# Designing a minibinder for a mycobacterial DUF222 protein

The target was a DUF222 domain-containing protein from Mycobacterium, possibly a single domain of it.

Target sequence: MTTSPEQREPVNIDDDVAFITEQMERLKELGDRDGTGNILDDEDVYDLSVRWGTALAGRLPRIAHYSATGALTDCDEHRFQSLCDGLRELSPLIERFKLTHPDLAGCPDTRANGRHRQKKPAAKRRRLLAR

Starting binder sequence: SEEEEEEIIAEQFQSFIDALEEMAKSSGSKKIRKRIERHIEFLKEEYKYVDDPEFQKQFLEQAKKPVKRYIESILKEQ

Predicted structure:
């Protein structure tokens, strides 16, 4: 007798968050091994590269879309913010392993409340200098 | 139109998958071919998962380079 027409309000992002988090953890593990001088297995780096591209192209933009349209709960907005913060903190490792940089334009940012502050500073600098 | 762009993206994705399947067939190693096929299945599942043409276009553009580099590296080992 539990019939409610409103049980489909918030979307479920658990699988997306888990997938992205897993790739971030794998990147950190590779960074730790590389930083200690251990030999890296090139299959692990390439496998991460494929999964990383998928996370950034399929999973992260989907969460950002739900955030922009108000489909996330407050709890899930915090989870999304934590993903974005974590991705920003991983920038040196992303660069070191030649991974695709995430597009964080739609991500909330706790560092200074301004996602625009940090976005594409290198691109604007390159445009001034490298022409 | 959105429907026209959706068809173009689907054709580009299928062409990319077809190229990967050709690379898998060209491998003389059963082990390498199965690895490539596993990645193809992963790509197909993620394409269906995003199911919105805008996200599918982003997915295809972001995935092309790392997937091709990975497959080429595997084939170079044979």

All structures and outcomes here were computed, and no statement about binding has been tested by experiment.

## Binder helices 2 and 3 beside target Glu43, Tyr46 and Ala57

The first variant, Arg35Asn + Gln62His, was neither favored nor disfavored by the calculation. On binder helix 2, Arg35 had formed a salt bridge with target Glu43, which neutral Asn35 replaced with a hydrogen bond. On helix 3, His62 kept the glutamine's contact with target Ala57 and also reached Gly53 and Thr100, while binder Val67 lost touch with target Val50. These gains and losses may have cancelled, and the starting design remained the baseline.

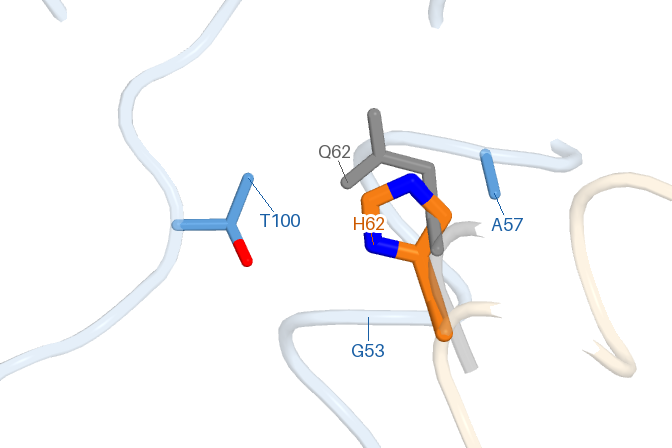
Gln62His beside target Gly53, Ala57 and Thr100, with the old side chain in gray, the new one in orange and target residues in blue. The close-ups each come from a single predicted structure, whose polar contacts are dashed; the discussion ignores those that don't recur across predictions.

Ser73Ala was expected to make little difference and was not kept. Both small side chains lay against target Tyr46, suggesting that the serine hydroxyl contributed little. A few contacts elsewhere lapsed, including binder Pro66 with target Ser49, at no evident cost.

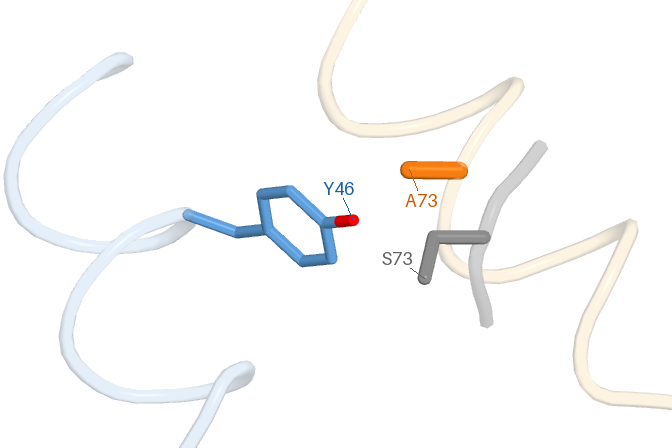
Ser73Ala next to target Tyr46.

The calculation favored Pro66Ile + Ser73Arg, which became the baseline. Binder Pro66 had touched only target Ser49, whereas Ile66 extended to Val50 and Gly53 as well. Arg73 gave up the serine's contact with target Tyr46 and found no consistent partner in this model. Isoleucine offers more nonpolar surface and avoids the break that proline makes in a helix's backbone hydrogen bonding. It was thus the likelier source of the gain, although neither mutation was tested alone.

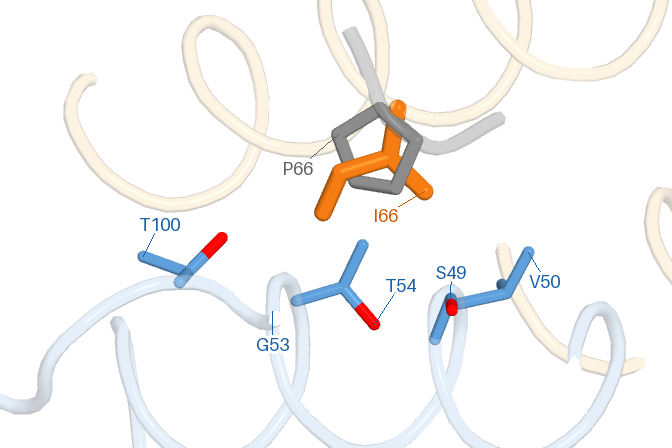
Pro66Ile among target Ser49, Val50, Gly53, Thr54 and Thr100.

Arg35Phe was expected to help, and it was carried forward. Binder Arg35 had rested against target Glu43 and Tyr46, forming a salt bridge with the former. Phe35 abandoned these partners for target Val50. Exposed salt bridges often yield little because water competes for both charges, so covering a nonpolar patch was plausibly the better use of this position.

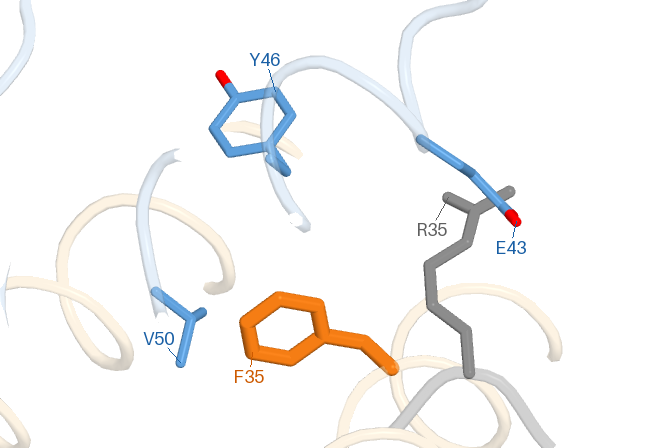
Arg35Phe with target Glu43, Tyr46 and Val50.

Val50Leu + Gln58Ser + Gln62His was favored by the calculation, and all three mutations entered the baseline. Binder Leu50, like the valine before it, lay over target Gly58, whose lack of a side chain leaves room for a close approach. Binder Gln58 had only grazed target Ala57 and Pro61, but the shorter Ser58 settled against Ala57 and hydrogen-bonded to its backbone. His62 kept the contact with target Ala57 and added Thr100. Together these changes outweighed a lost hydrogen bond from binder Tyr49 to target Arg59, but the credit could not be divided among them.

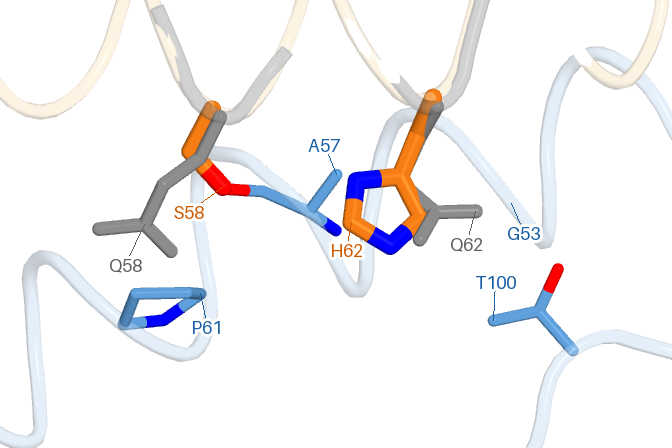
Gln62His and Gln58Ser near target Gly53, Ala57, Pro61 and Thr100.

Phe35Met was expected to hurt, so phenylalanine stayed. The methionine lay against target Glu43 and Tyr46 instead of Val50. Elsewhere, binder Phe42 lost touch with target Thr54 and binder Tyr70 lost a hydrogen bond to target Glu43, although binder Lys31 and His39 picked up contacts. Being nonpolar was apparently not enough at position 35, where a flat, rigid ring may cover the valine better than a flexible chain.

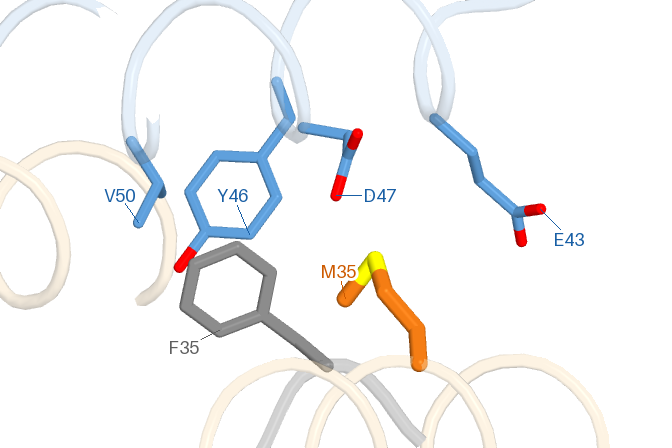
Phe35Met beside target Glu43, Tyr46, Asp47 and Val50.

## The surface from target Phe19 to His65

The calculation strongly disfavored Phe42Asp + Phe55Leu + Arg73Lys, and the baseline was retained. Binder Phe42 had nestled among target Phe19, Val50, Arg51 and Thr54, while Asp42 made no lasting contact. Leu55 still met target Pro61 and Arg62 but fell short of His65. Binder Arg73 had by now acquired a salt bridge to target Asp42 and a hydrogen bond to Tyr46, and Lys73 kept neither, merely resting against the tyrosine. Replacing a well-enclosed ring with a short, charged group was probably the costliest step, though all three mutations removed something.

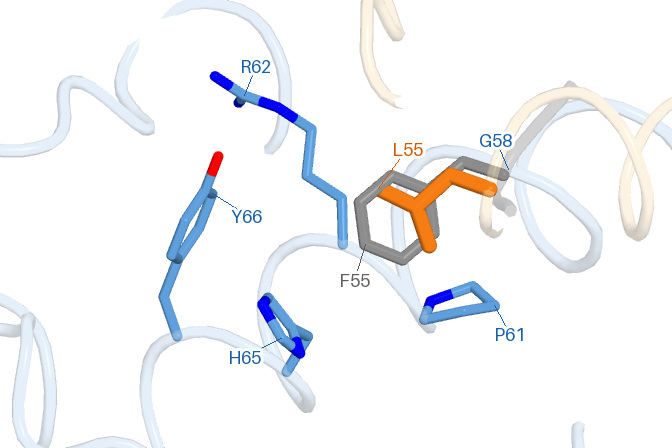
Phe55Leu with target Gly58, Pro61, Arg62, His65 and Tyr66.

Lys31Glu + Phe42Ala was also set aside, as it was expected to hurt badly. Binder Lys31 had only brushed target Glu43, and Glu31 held no stable contact. Ala42 reached none of the phenylalanine's partners, a loss that a new salt bridge from binder Lys34 to target Glu43 did not offset. Charge repulsion at position 31 could have contributed, but two steep declines that shared the removal of Phe42 pointed to that ring as an anchor.

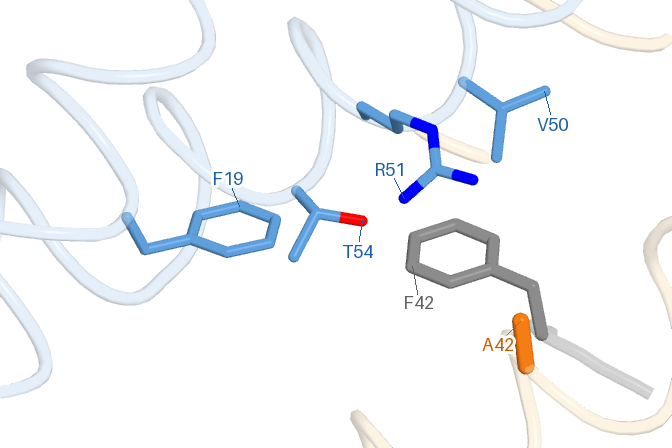
Phe42Ala facing target Phe19, Val50, Arg51 and Thr54.

Tyr49Leu + Phe55Leu was heavily disfavored by the calculation and was not adopted. Binder Tyr49 had spanned target Asp15, Asp16, Arg59 and Arg62, with a hydrogen bond to Asp16. Leu49 only skimmed the two arginines, and Leu55 retained target Pro61 while losing Arg62 and His65. Also gone were the salt bridge from binder Arg38 to target Glu43 and the hydrogen bond from binder Ser58 to target Ala57. In this background, shrinking both rings seemed to loosen the interface well beyond the mutated sites.

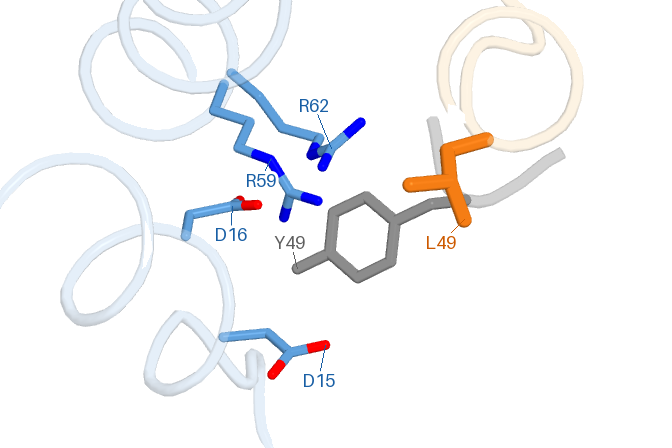
Tyr49Leu near target Asp15, Asp16, Arg59 and Arg62.

## Target Tyr46 and the edges of the interface

Tyr70Ile was expected to help and became the new baseline. On binder helix 3, Tyr70 had hydrogen-bonded to target Glu43 and leaned against Tyr46, and Ile70 kept only the latter contact. However, binder Ile74 now joined it at target Tyr46, and binder Lys34 formed a salt bridge with target Glu43. The smaller side chain may have let the helix settle around the target's ring while freeing the glutamate for a charged partner.

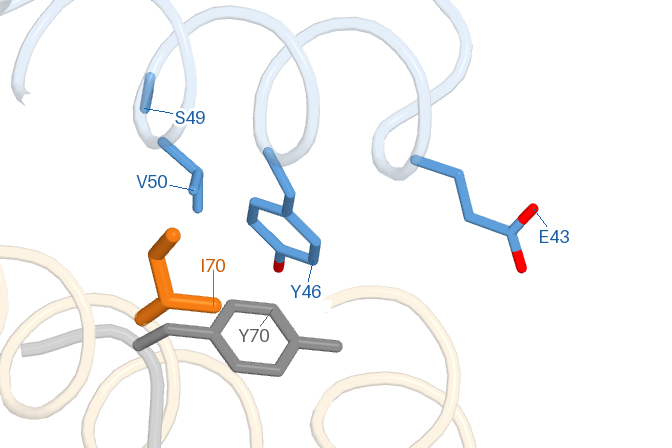
Tyr70Ile beside target Glu43, Tyr46, Ser49 and Val50.

Tyr49Leu alone left the prediction essentially unchanged, and the baseline kept its tyrosine. The ring's contacts with target Asp15, Asp16, Arg59 and Arg62 disappeared, as did its hydrogen bonds to Asp16 and Arg62. What remained was a hydrogen bond from the Leu49 backbone to target Arg62. The contacts did not explain why so large a loss was tolerated, a reminder that a well-connected residue need not be indispensable.

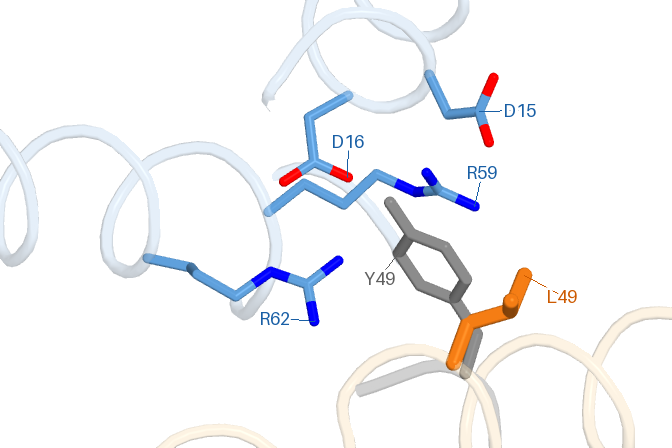
Tyr49Leu with target Asp15, Asp16, Arg59 and Arg62.

Ser58Gly was expected neither to help nor to hurt, so it was not retained. Binder Gly58 could not reproduce the serine's hydrogen bond to the backbone of target Ala57 and scarcely reached that residue. The bond therefore appeared dispensable. Any earlier benefit of Gln58Ser may have come from removing the longer glutamine, or the gain may have belonged to the accompanying mutations.

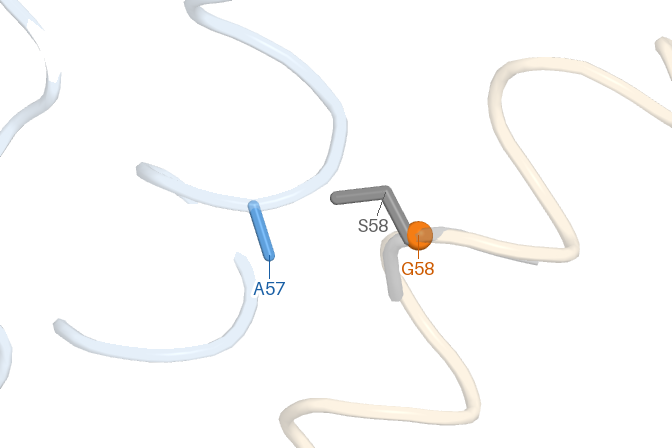
Ser58Gly next to target Ala57.

The calculation was indifferent to Leu43Phe, and the baseline stood. Binder Leu43, on helix 2, had been at the limit of contact with target Val50 and Thr54, and the larger ring made firmer contact with Val50. With binder Phe35, Phe42 and Ile66 already around that valine, there was perhaps little left to cover.

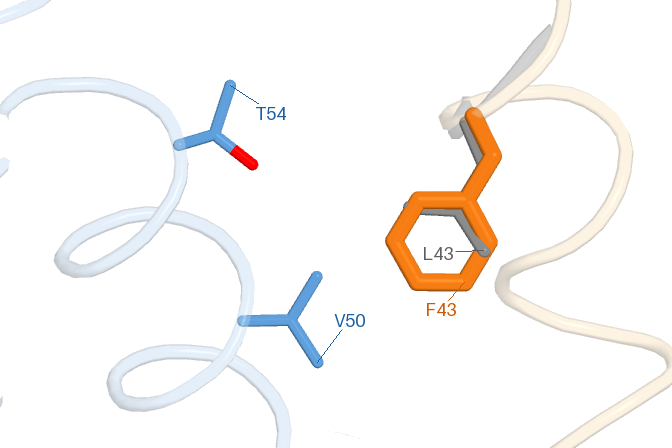
Leu43Phe near target Val50 and Thr54.

## Binder residues facing target Gly58, Arg59 and Arg62

Glu46Trp was strongly disfavored by the calculation and was dropped. Binder Glu46 had formed a salt bridge with target Arg59, but with tryptophan there the binder could not be placed reliably on the target, so no new contacts could be read. The mutation both removed a complementary charge and introduced a bulky ring, and either might have been responsible.

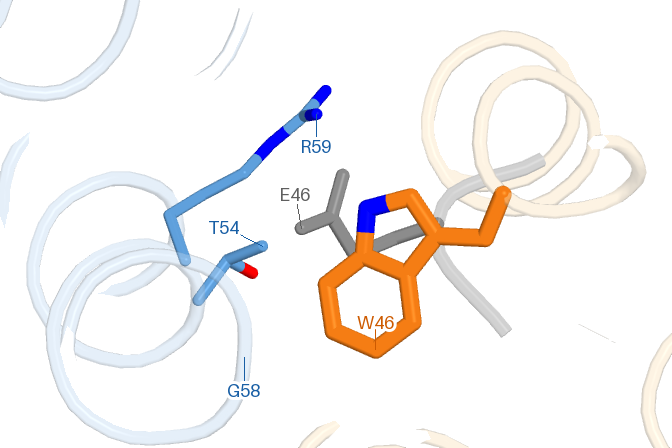
Glu46Trp with target Thr54, Gly58 and Arg59.

Phe35Asn + Tyr49Leu was expected to hurt severely, leaving the baseline in place. Binder Phe35 now covered both target Tyr46 and Val50, whereas Asn35 only brushed Glu43, and the salt bridge from binder Lys34 to that glutamate vanished. Leu49 again offered just its backbone hydrogen bond to target Arg62. Since Tyr49Leu alone had been neutral on this baseline, the damage probably came from losing Phe35, perhaps compounded by the missing tyrosine. Asparagine had been tolerated in the first variant, but there it replaced an arginine.

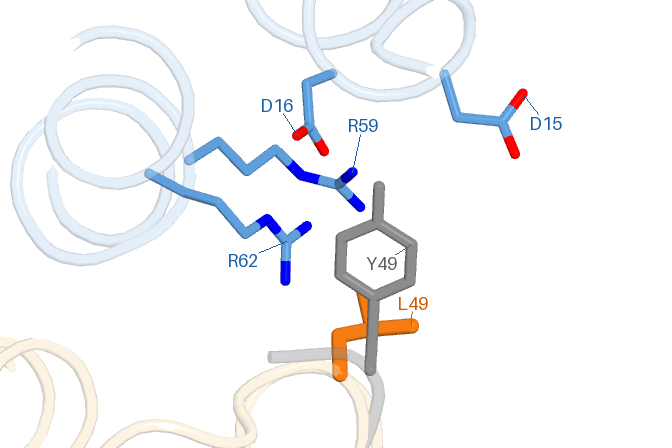
Tyr49Leu facing target Asp15, Asp16, Arg59 and Arg62.

The calculation sharply disfavored Leu50Ile, which was not kept. Binder Leu50 had fitted against target Gly58 and Arg59, while its isomer gave no trustworthy model of the complex. Isoleucine branches closer to the backbone and might fit poorly against this shallow surface. Yet the original valine branches at the same point and had been accommodated in earlier baselines, so branching alone could not account for the result.

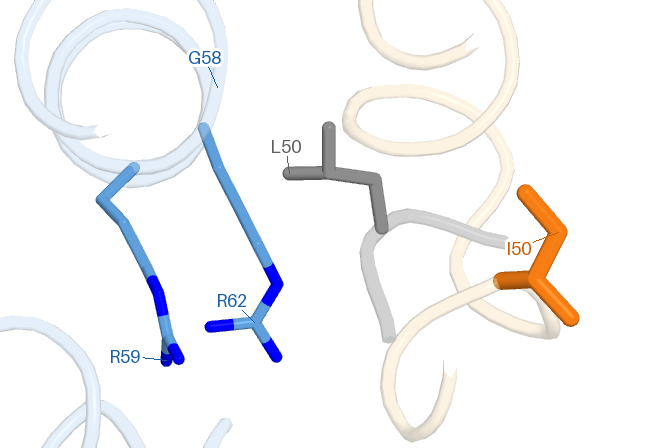
Leu50Ile beside target Gly58, Arg59 and Arg62.

Tyr49Leu + Phe55Leu + Arg69Glu was expected to have little net effect and did not replace the baseline. Binder Leu49 hydrogen-bonded to target Arg62 through its backbone, and Leu55 held target Pro61 and Arg62 but not His65. On helix 3, Glu69 lost the arginine's hydrogen bond to the backbone of target Lys98 and gained no regular partner. The same two leucines had been strongly disfavored before Tyr70Ile was adopted. That mutation or Arg69Glu may have cushioned them, but the contacts did not settle which.

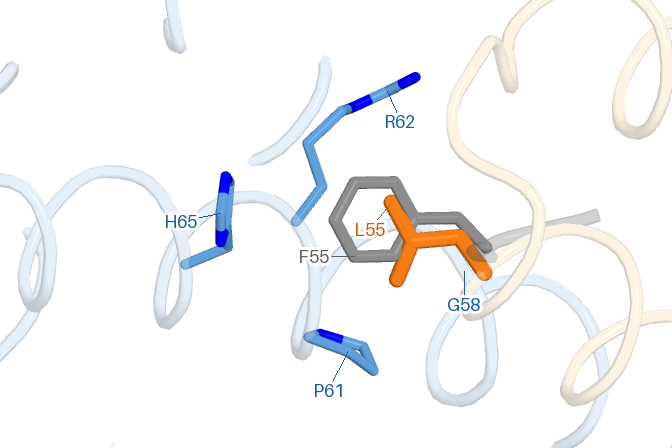
Phe55Leu with target Gly58, Pro61, Arg62 and His65.

Tyr49Phe was neither favored nor disfavored, and tyrosine was retained. Without the hydroxyl, the binder's ring still lay against target Asp16, Arg59 and Arg62, but it lost its hydrogen bonds and its contact with Asp15. As with leucine, the result suggested that these polar interactions added little on this baseline.

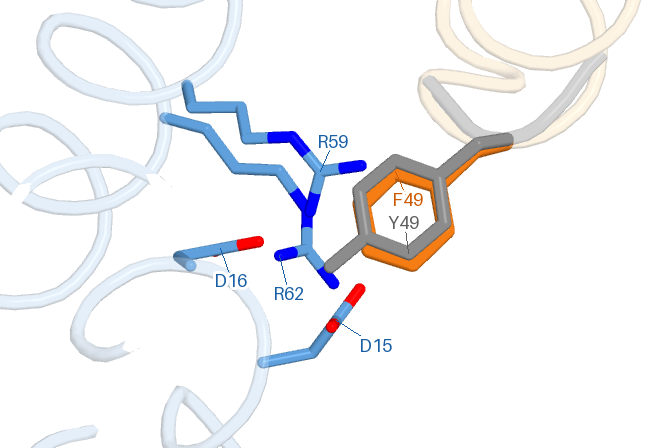
Tyr49Phe among target Asp15, Asp16, Arg59 and Arg62.

## What the target asks of a binder

The best design carried Arg35Phe + Val50Leu + Gln58Ser + Gln62His + Pro66Ile + Tyr70Ile + Ser73Arg. The calculation favored it over the starting design by a wide margin and modelled its interface with confidence.

Final binder sequence: SEEEEEEIIAEQFQSFIDALEEMAKSSGSKKIRKFIERHIEFLKEEYKYLDDPEFQKSFLEHAKKIVKRIIERILKEQ

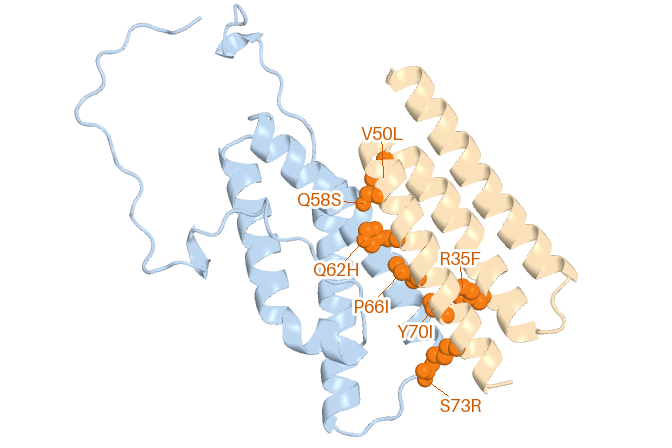
The whole final complex, with the target in pale blue, the binder in pale orange and side chains that differ from the start as orange spheres.

The predictions favored nonpolar coverage of the target helix bearing Tyr46, Val50 and Thr54. Binder position 35 did best with an aromatic ring, and Phe42 appeared to anchor the patch by target Phe19. Isoleucine suited binder position 70 against target Tyr46 and probably position 66 against Ser49, Val50 and Gly53. Near target Gly58 and Arg59, the calculation preferred leucine to isoleucine at binder position 50, and a small acidic glutamate to tryptophan at position 46.

Around this core, the modelled binder met target Glu43 and Asp47 with the positive charges of Lys34 and Arg38. Binder positions 43, 49 and 58 each tolerated a substitution, and the extra contacts or hydrogen bonds available there brought no clear predicted benefit.

The changes to avoid, according to the calculation, were small or charged replacements for binder Phe42, methionine or asparagine in place of Phe35, tryptophan at 46 and isoleucine at 50. Removing the rings of binder Tyr49 and Phe55 together was a risk whose predicted cost depended on the rest of the sequence.